The target is the phage gp6-like head-tail connector protein from Pseudomonadota.

Target sequence: MTTVTLEEAKLHMRVDHDEEDSYILGLIAAAETHVSMFLGDGLPDPMPAPVKAAVLLLVGDLYENRERQGDRTLTESTAYSMLLAPYRSMAVL

Starting nanobody, numbered sequentially rather than by an antibody scheme: QVQLVESGGRLVQTGGSLRLSCAASGDLSNVTLLGWFRQAPGKEREFVAAILTRSDLTYYADSVAGRFTISRDNAKNTVALQMNSLKPEDTAIYYCAAMFKSRGGGYSDYWGQGTQVTVSS

Here is the predicted structure of the unmutated complex.
């Protein structure tokens, strides 16, 4: 299912309790879905490290911005986009 | 504002090692990723290695995993890339980058000017 673990996500978000575990798991699933759609052919299996980093950055952004802004602002970063570029199905750079 | 200056690029032979350094200055408090990217002649810039600053976990492109190591200085003003078992394919300009979350919720990148690494056969 997911290849980004709850433990990795909690380290990135600096969460040291278990009270939000199901919420964070939902954020992981949402972030993986968003990245999968951005890539166009789903998530590579096994997930490459740069794709894991991109998912974690998105989870952290969603966790901090529980309302409406998070995922679109990351793709404005050239560095973020370069994490994903080799794995996109379209050959557009 | 963040400024990044790379150093350490030079000519090395295949199988050799090289250590790159990136001096970061300015306010790093909102940096979420510190990393290295590279651009070979005629190719697009590509990811090499990164540290996610909140977790301190490191991530590497498959082409360099096991050969390169990214690290931060104790002062956290310097990011280094130790490059071992160098191959001609590693020849590129290496750029240090910082991904930064602005107050308005957007993300910006800061990039160094690059340092040339040339690996001869």
């Amino acid at each position: 299912m997911t290849t980004v673990t709850l433990e990795e996500a909690k380290l990135h978000m600096r969460v040291d309790h278990d009270e939000e575990d199901s919420y964070i798991l939902g954020l992981i699933a949402a972030a993986e879905t968003h990245v999968s759609m951005f890539l166009g052919d789903g998530l590579p299996d096994p997930m490459p490290a740069p794709v894991k980093a991109a998912v974690l950055l998105l989870v952290g952004d969603l966790y901090e911005n529980r309302e409406r802004q998070g995922d679109r602002t990351l793709t404005e970063s050239t560095a973020y986009s370069m994490l994903l570029a080799p794995y996109r199905s379209m050959a557009v750079l | 504002q963040v400024q990044l200056v790379e150093s350490g690029g030079r000519l090395v032979q295949t199988g050799g090692s090289l250590r790159l350094s990136c001096a970061a200055s300015g306010d790093l408090s909102n940096v979420t990723l510190l990393g290295w990217f590279r651009q070979a002649p005629g190719k697009e810039r590509e990811f090499v290695a990164a540290i996610l600053t909140r977790s301190d976990l490191t991530y590497y492109a498959d082409s360099v995993a096991g050969r390169f190591t990214i690290s931060r200085d104790n002062a956290k003003n310097t990011v280094a890339l130790q490059m071992n078992s160098l191959k001609p394919e590693d020849t590129a300009i290496y750029y240090c980058a910082a991904m930064f979350k602005s107050r308005g919720g957007g993300y910006s990148d800061y990039w160094g000017q690059g340092t040339q690494v040339t690996v001869s056969s």

All structures and binding changes here are computational predictions, not measurements.

According to the structural model, L33P greatly decreases binding to the target. In the starting design, L33 of CDR1 only grazes target L57 and L83, yet with proline the binder cannot be placed reliably. Such light contacts hardly explain the loss. Proline restricts the backbone and removes an amide hydrogen, so it may distort the binder itself. The starting design remains the reference, the best design so far.

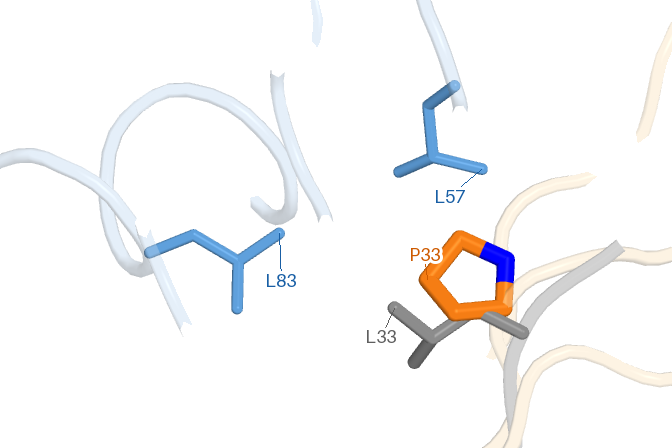
L33P beside target L57 and L83, with the old side chain gray, the new one orange and target residues blue. Dashes in these pictures mark polar contacts in a single prediction; the text counts only contacts that most of the models share.

For the Y107F mutant, the predicted strength of binding grows. This CDR3 tyrosine hydrogen-bonds to target D61 and lies against D61, T73 and L74. Phenylalanine lacks the hydroxyl and gives up that bond and T73, but reaches target L57 and Y80, a nonpolar patch that plausibly suits it better. Among other shifts, binder K101 loses its salt bridge to target D61, while binder R54 gains hydrogen bonds to the backbone of target H12 and M13 and comes close to R14. Y107F becomes the reference.

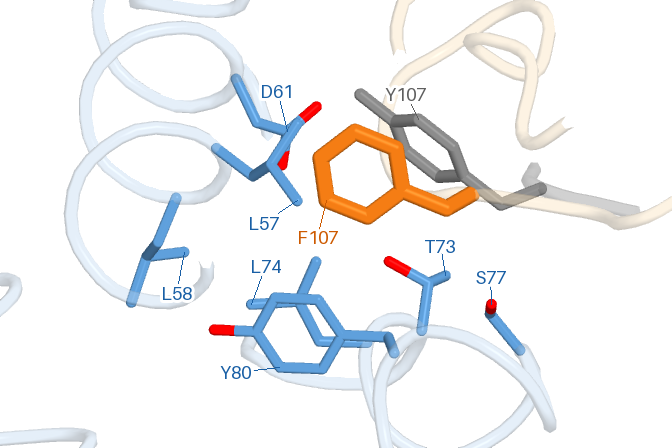
Y107F among target L57, D61, T73, L74 and Y80.

Next to the reference, the M99E mutant is predicted to bind far worse. M99 in CDR3 rests against target L57, A79 and Y80, and with glutamate no dependable complex emerges. The likely reason is the cost of stripping water from a charge to bury it among largely nonpolar groups.

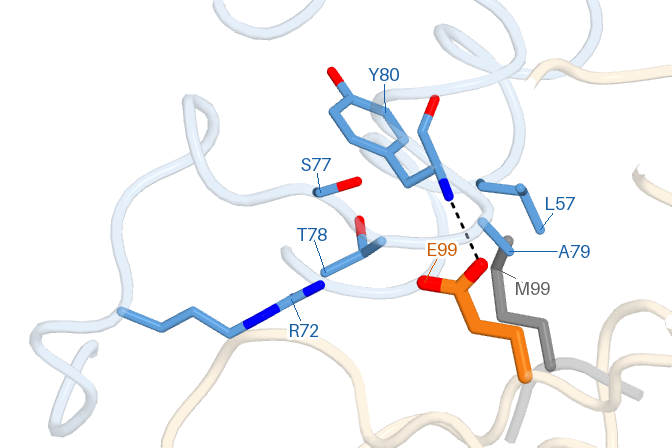
M99E near target L57, A79 and Y80.

In the model, the R54Q mutant engages the target more strongly than the reference does. The CDR2 arginine hydrogen-bonds to the backbone of target H12 and M13, but holds its positive charge near that of target R14. Glutamine drops the M13 bond, keeps the H12 bond and settles against H12, while its own backbone still bonds to R14. Relief of charge repulsion is a reasonable explanation. The reference is now R54Q/Y107F.

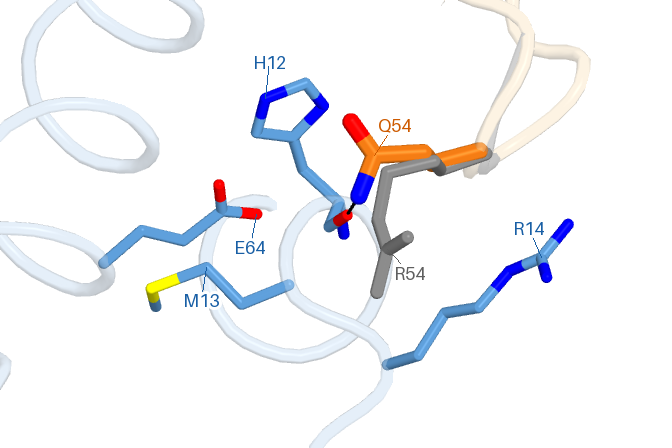
R54Q with target H12, M13, R14 and E64.

M99L likely makes a far poorer binder than the reference. Leucine keeps contact with target L57 but misses A79 and Y80. Binder F107 also trades target Y80 for L74, and binder G105 loses its hydrogen bond to target N65. Taken with M99E, this suggests that position 99 needs methionine's reach and flexibility as well as its nonpolar character.

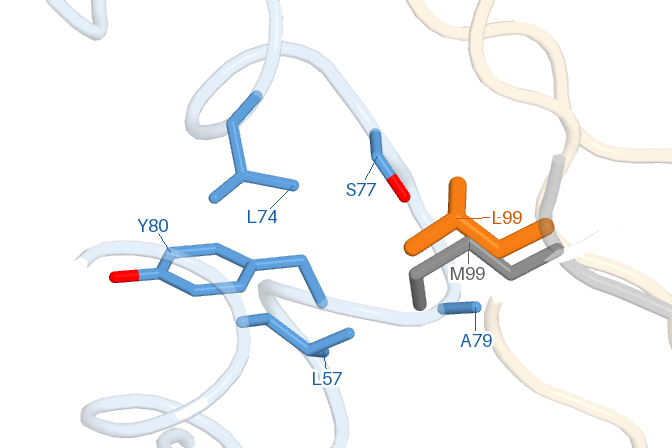
M99L alongside target L57, L74, A79 and Y80.

By the model's account, G106Y decreases binding. The backbone of G106 in CDR3 hydrogen-bonds to target D61. Tyrosine instead leans on target R72, and the neighboring bond from binder G105 to target N65 disappears too. Glycine allows backbone angles that other residues resist, and the loop may need them to make these bonds.

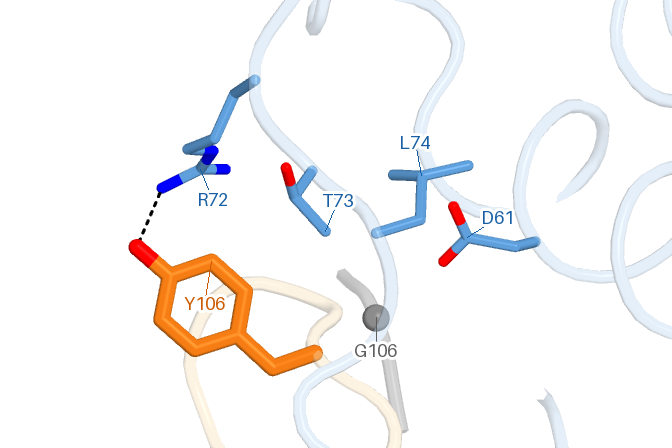
G106Y near target D61, R72, T73 and L74.

With Y59H, the computed strength of binding shrinks. Y59 in CDR2 spans A49, K52, A53 and L56 along a target helix, whereas histidine meets only A49 and A53. The smaller, more polar ring seems to cover too little of this mostly nonpolar face.

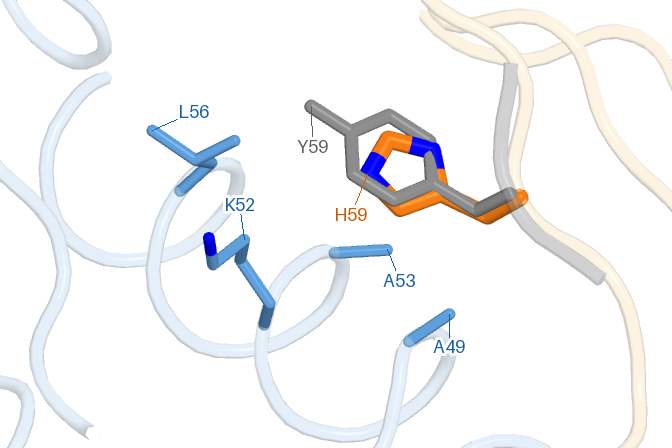
Y59H against target A49, K52, A53 and L56.

Compared with the reference, the Q54W mutant is expected to bind much worse. Tryptophan preserves the CDR2 backbone bond to target R14 and touches M13 and R14, but gives up glutamine's hydrogen bond and contact with target H12. New contacts need not be favorable: the bulky ring may fit awkwardly beside this target loop.

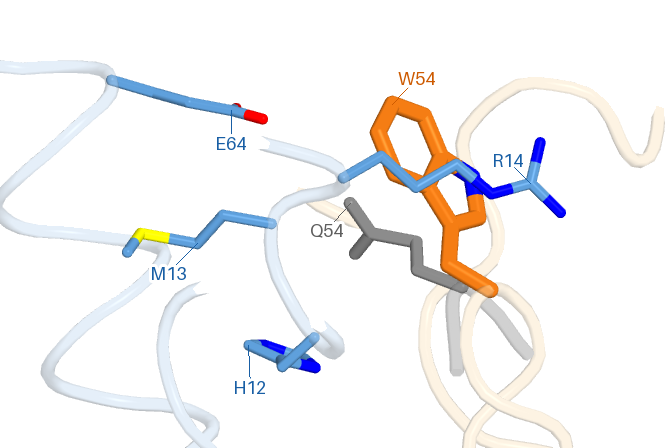
Q54W with target H12, M13, R14 and E64.

The G105L mutant is predicted to engage the target less strongly than the reference does. The backbone hydrogen bond from this CDR3 glycine to target N65 is lost, and leucine merely brushes target R72, T73 and E76. As at position 106, adding a side chain appears to disturb a useful loop shape for little return.

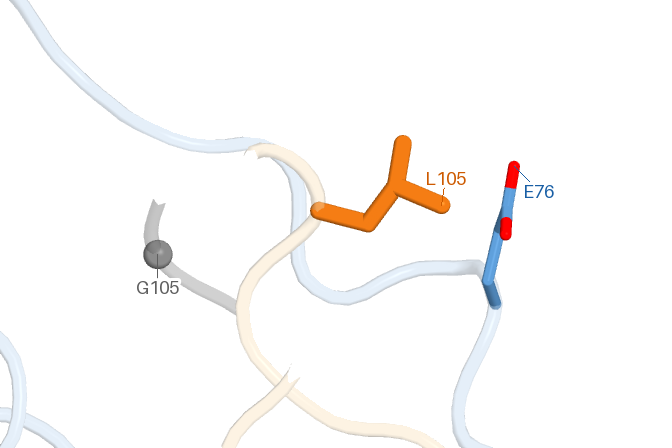
G105L near target E76, with the old binder laid onto the new pose.

S108M likely leaves the binder on par with the reference. This CDR3 serine just skims target S77, and methionine does little more at target E76. Binder K101 gains a contact with target E64, without evident benefit. Position 108 seems too peripheral to matter much, and serine stays.

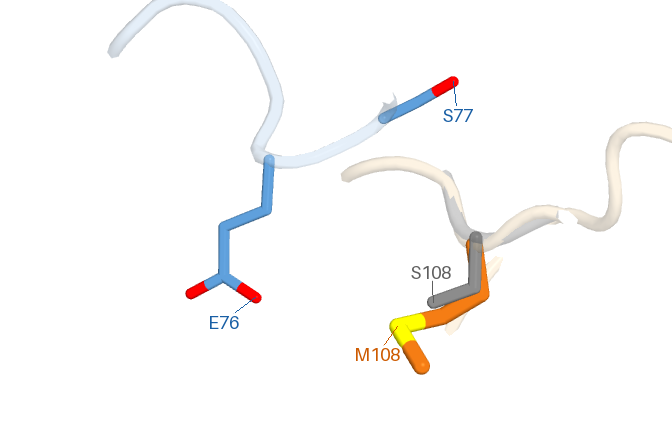
S108M beside target E76 and S77.

According to the structural model, Q54G increases binding. Glycine gives up glutamine's interactions with target H12 but retains the backbone bond to target R14, and the backbone of binder T53 now bonds to R14 as well. Across arginine, glutamine, tryptophan and glycine, the pattern suggests that this part of CDR2 works through its backbone, which fits best without bulk or positive charge at position 54. R54G/Y107F, named from the starting sequence, becomes the reference.

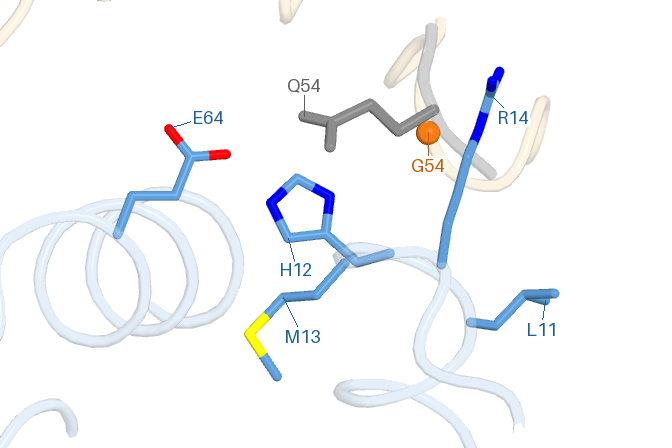
Q54G among target L11, H12, M13, R14 and E64.

For the D109M mutant, predicted binding shrinks sharply. D109 in CDR3 hydrogen-bonds to target S77 and to the backbone of T78 and A79, where a helix begins. Aspartate suits such a site because a helix's first turn exposes amide hydrogens that lack partners. Methionine cannot offer comparable bonds, which probably explains why the model finds no convincing bound arrangement.

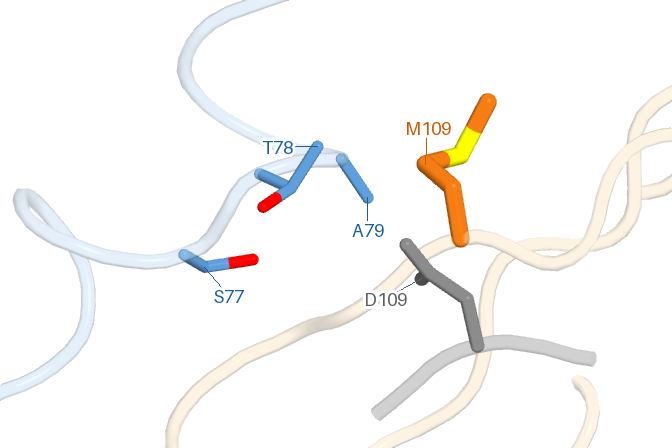
D109M at target S77, T78 and A79.

Set against the reference, the L52F mutant binds far worse in the model. Both side chains at this CDR2 position touch target H12, A53, L56 and L57, so the differences lie elsewhere. Binder L33 replaces T32 against target L57, binder T53 loses its bond to target R14, and binder F107 leaves target Y80. The larger ring may wedge the surrounding interface out of place.

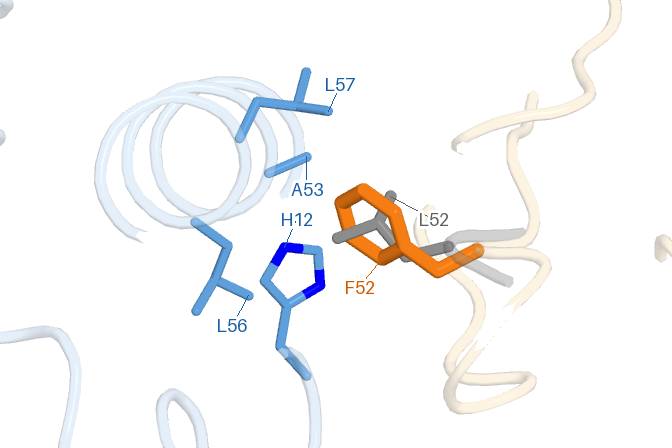
L52F among target H12, A53, L56 and L57.

The L52I mutant is expected to engage the target much less strongly than the reference does. Isoleucine retains target A53 and L57 but loses H12 and L56, and binder Y59 slips away from target K52 and L56. Isoleucine matches leucine in size but branches closer to the backbone, so this result and L52F together suggest a site that selects for shape.

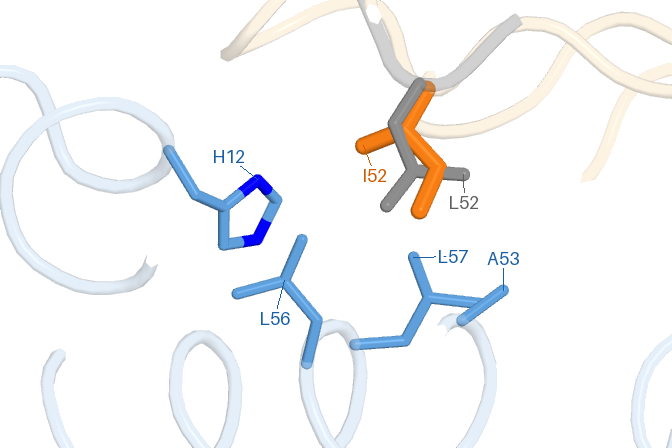
L52I among target H12, A53, L56 and L57.

T53Q likely gives a poorer binder than the reference. Threonine and glutamine make the same backbone hydrogen bond from CDR2 to target R14, so the contacts do not explain the difference.

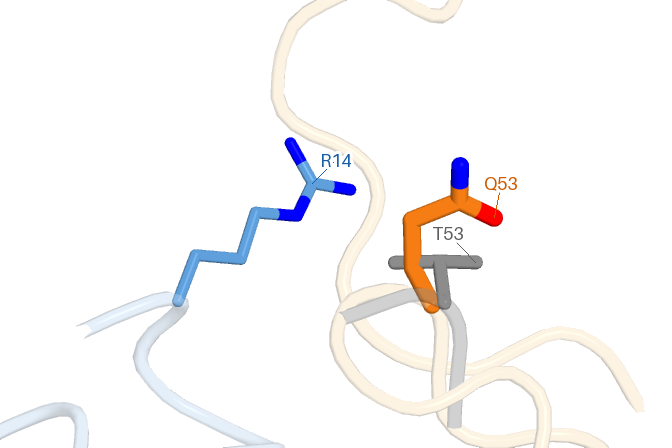
T53Q next to target R14.

In the model, S108G leaves binding essentially unaffected. Serine lightly touches target E76 and S77, and glycine makes no lasting contact. As with S108M, this CDR3 side chain appears to contribute little, and the reference is unchanged.

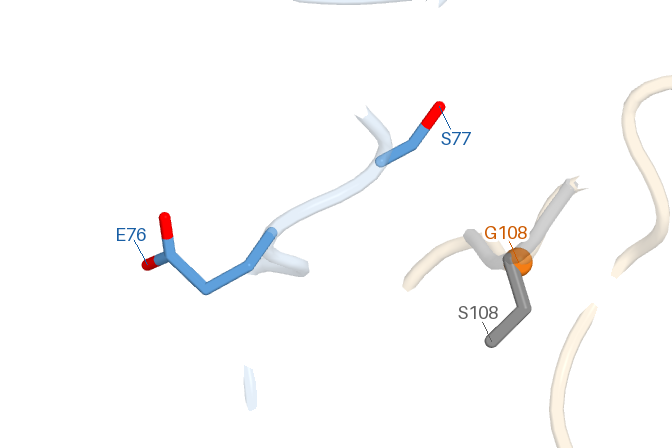
S108G beside target E76 and S77.

The best design overall is R54G/Y107F. Its interface is modelled with confidence, and it is predicted to bind far better than the starting nanobody.

Final sequence: QVQLVESGGRLVQTGGSLRLSCAASGDLSNVTLLGWFRQAPGKEREFVAAILTGSDLTYYADSVAGRFTISRDNAKNTVALQMNSLKPEDTAIYYCAAMFKSRGGGFSDYWGQGTQVTVSS

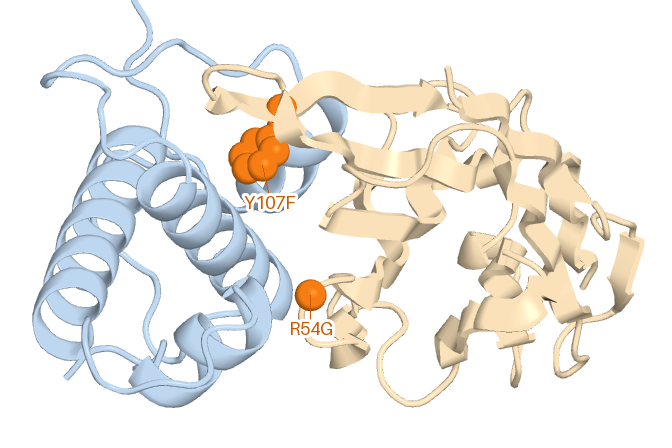
The final complex, with the target pale blue, the binder pale orange and the changes from the start, R54G/Y107F, as orange spheres.

The predictions favor a binder that covers the target's nonpolar helical surface with closely fitted side chains. Around target L57, that means leucine at binder position 52, methionine at 99 and phenylalanine at 107, with tyrosine at 59 lying along the same helix. Binder framework residues F37, R45, F47 and W111 extend the interface over target P50, A79, M82 and L83, although no mutant tests them.

For the polar contacts, the predictions favor aspartate at binder position 109, facing target S77 to A79, and a backbone free to make hydrogen bonds. Binder T53 and G54 supply these to target R14, and binder G105 and G106 to target N65 and D61. Binder position 108 tolerates both replacements tried. The changes to avoid in the binder are proline at 33, extra bulk or earlier branching at 52, glutamine at 53, a large or positive side chain at 54, histidine at 59, negative charge or shorter reach at 99, bulky residues at 105 and 106, and a nonpolar replacement at 109.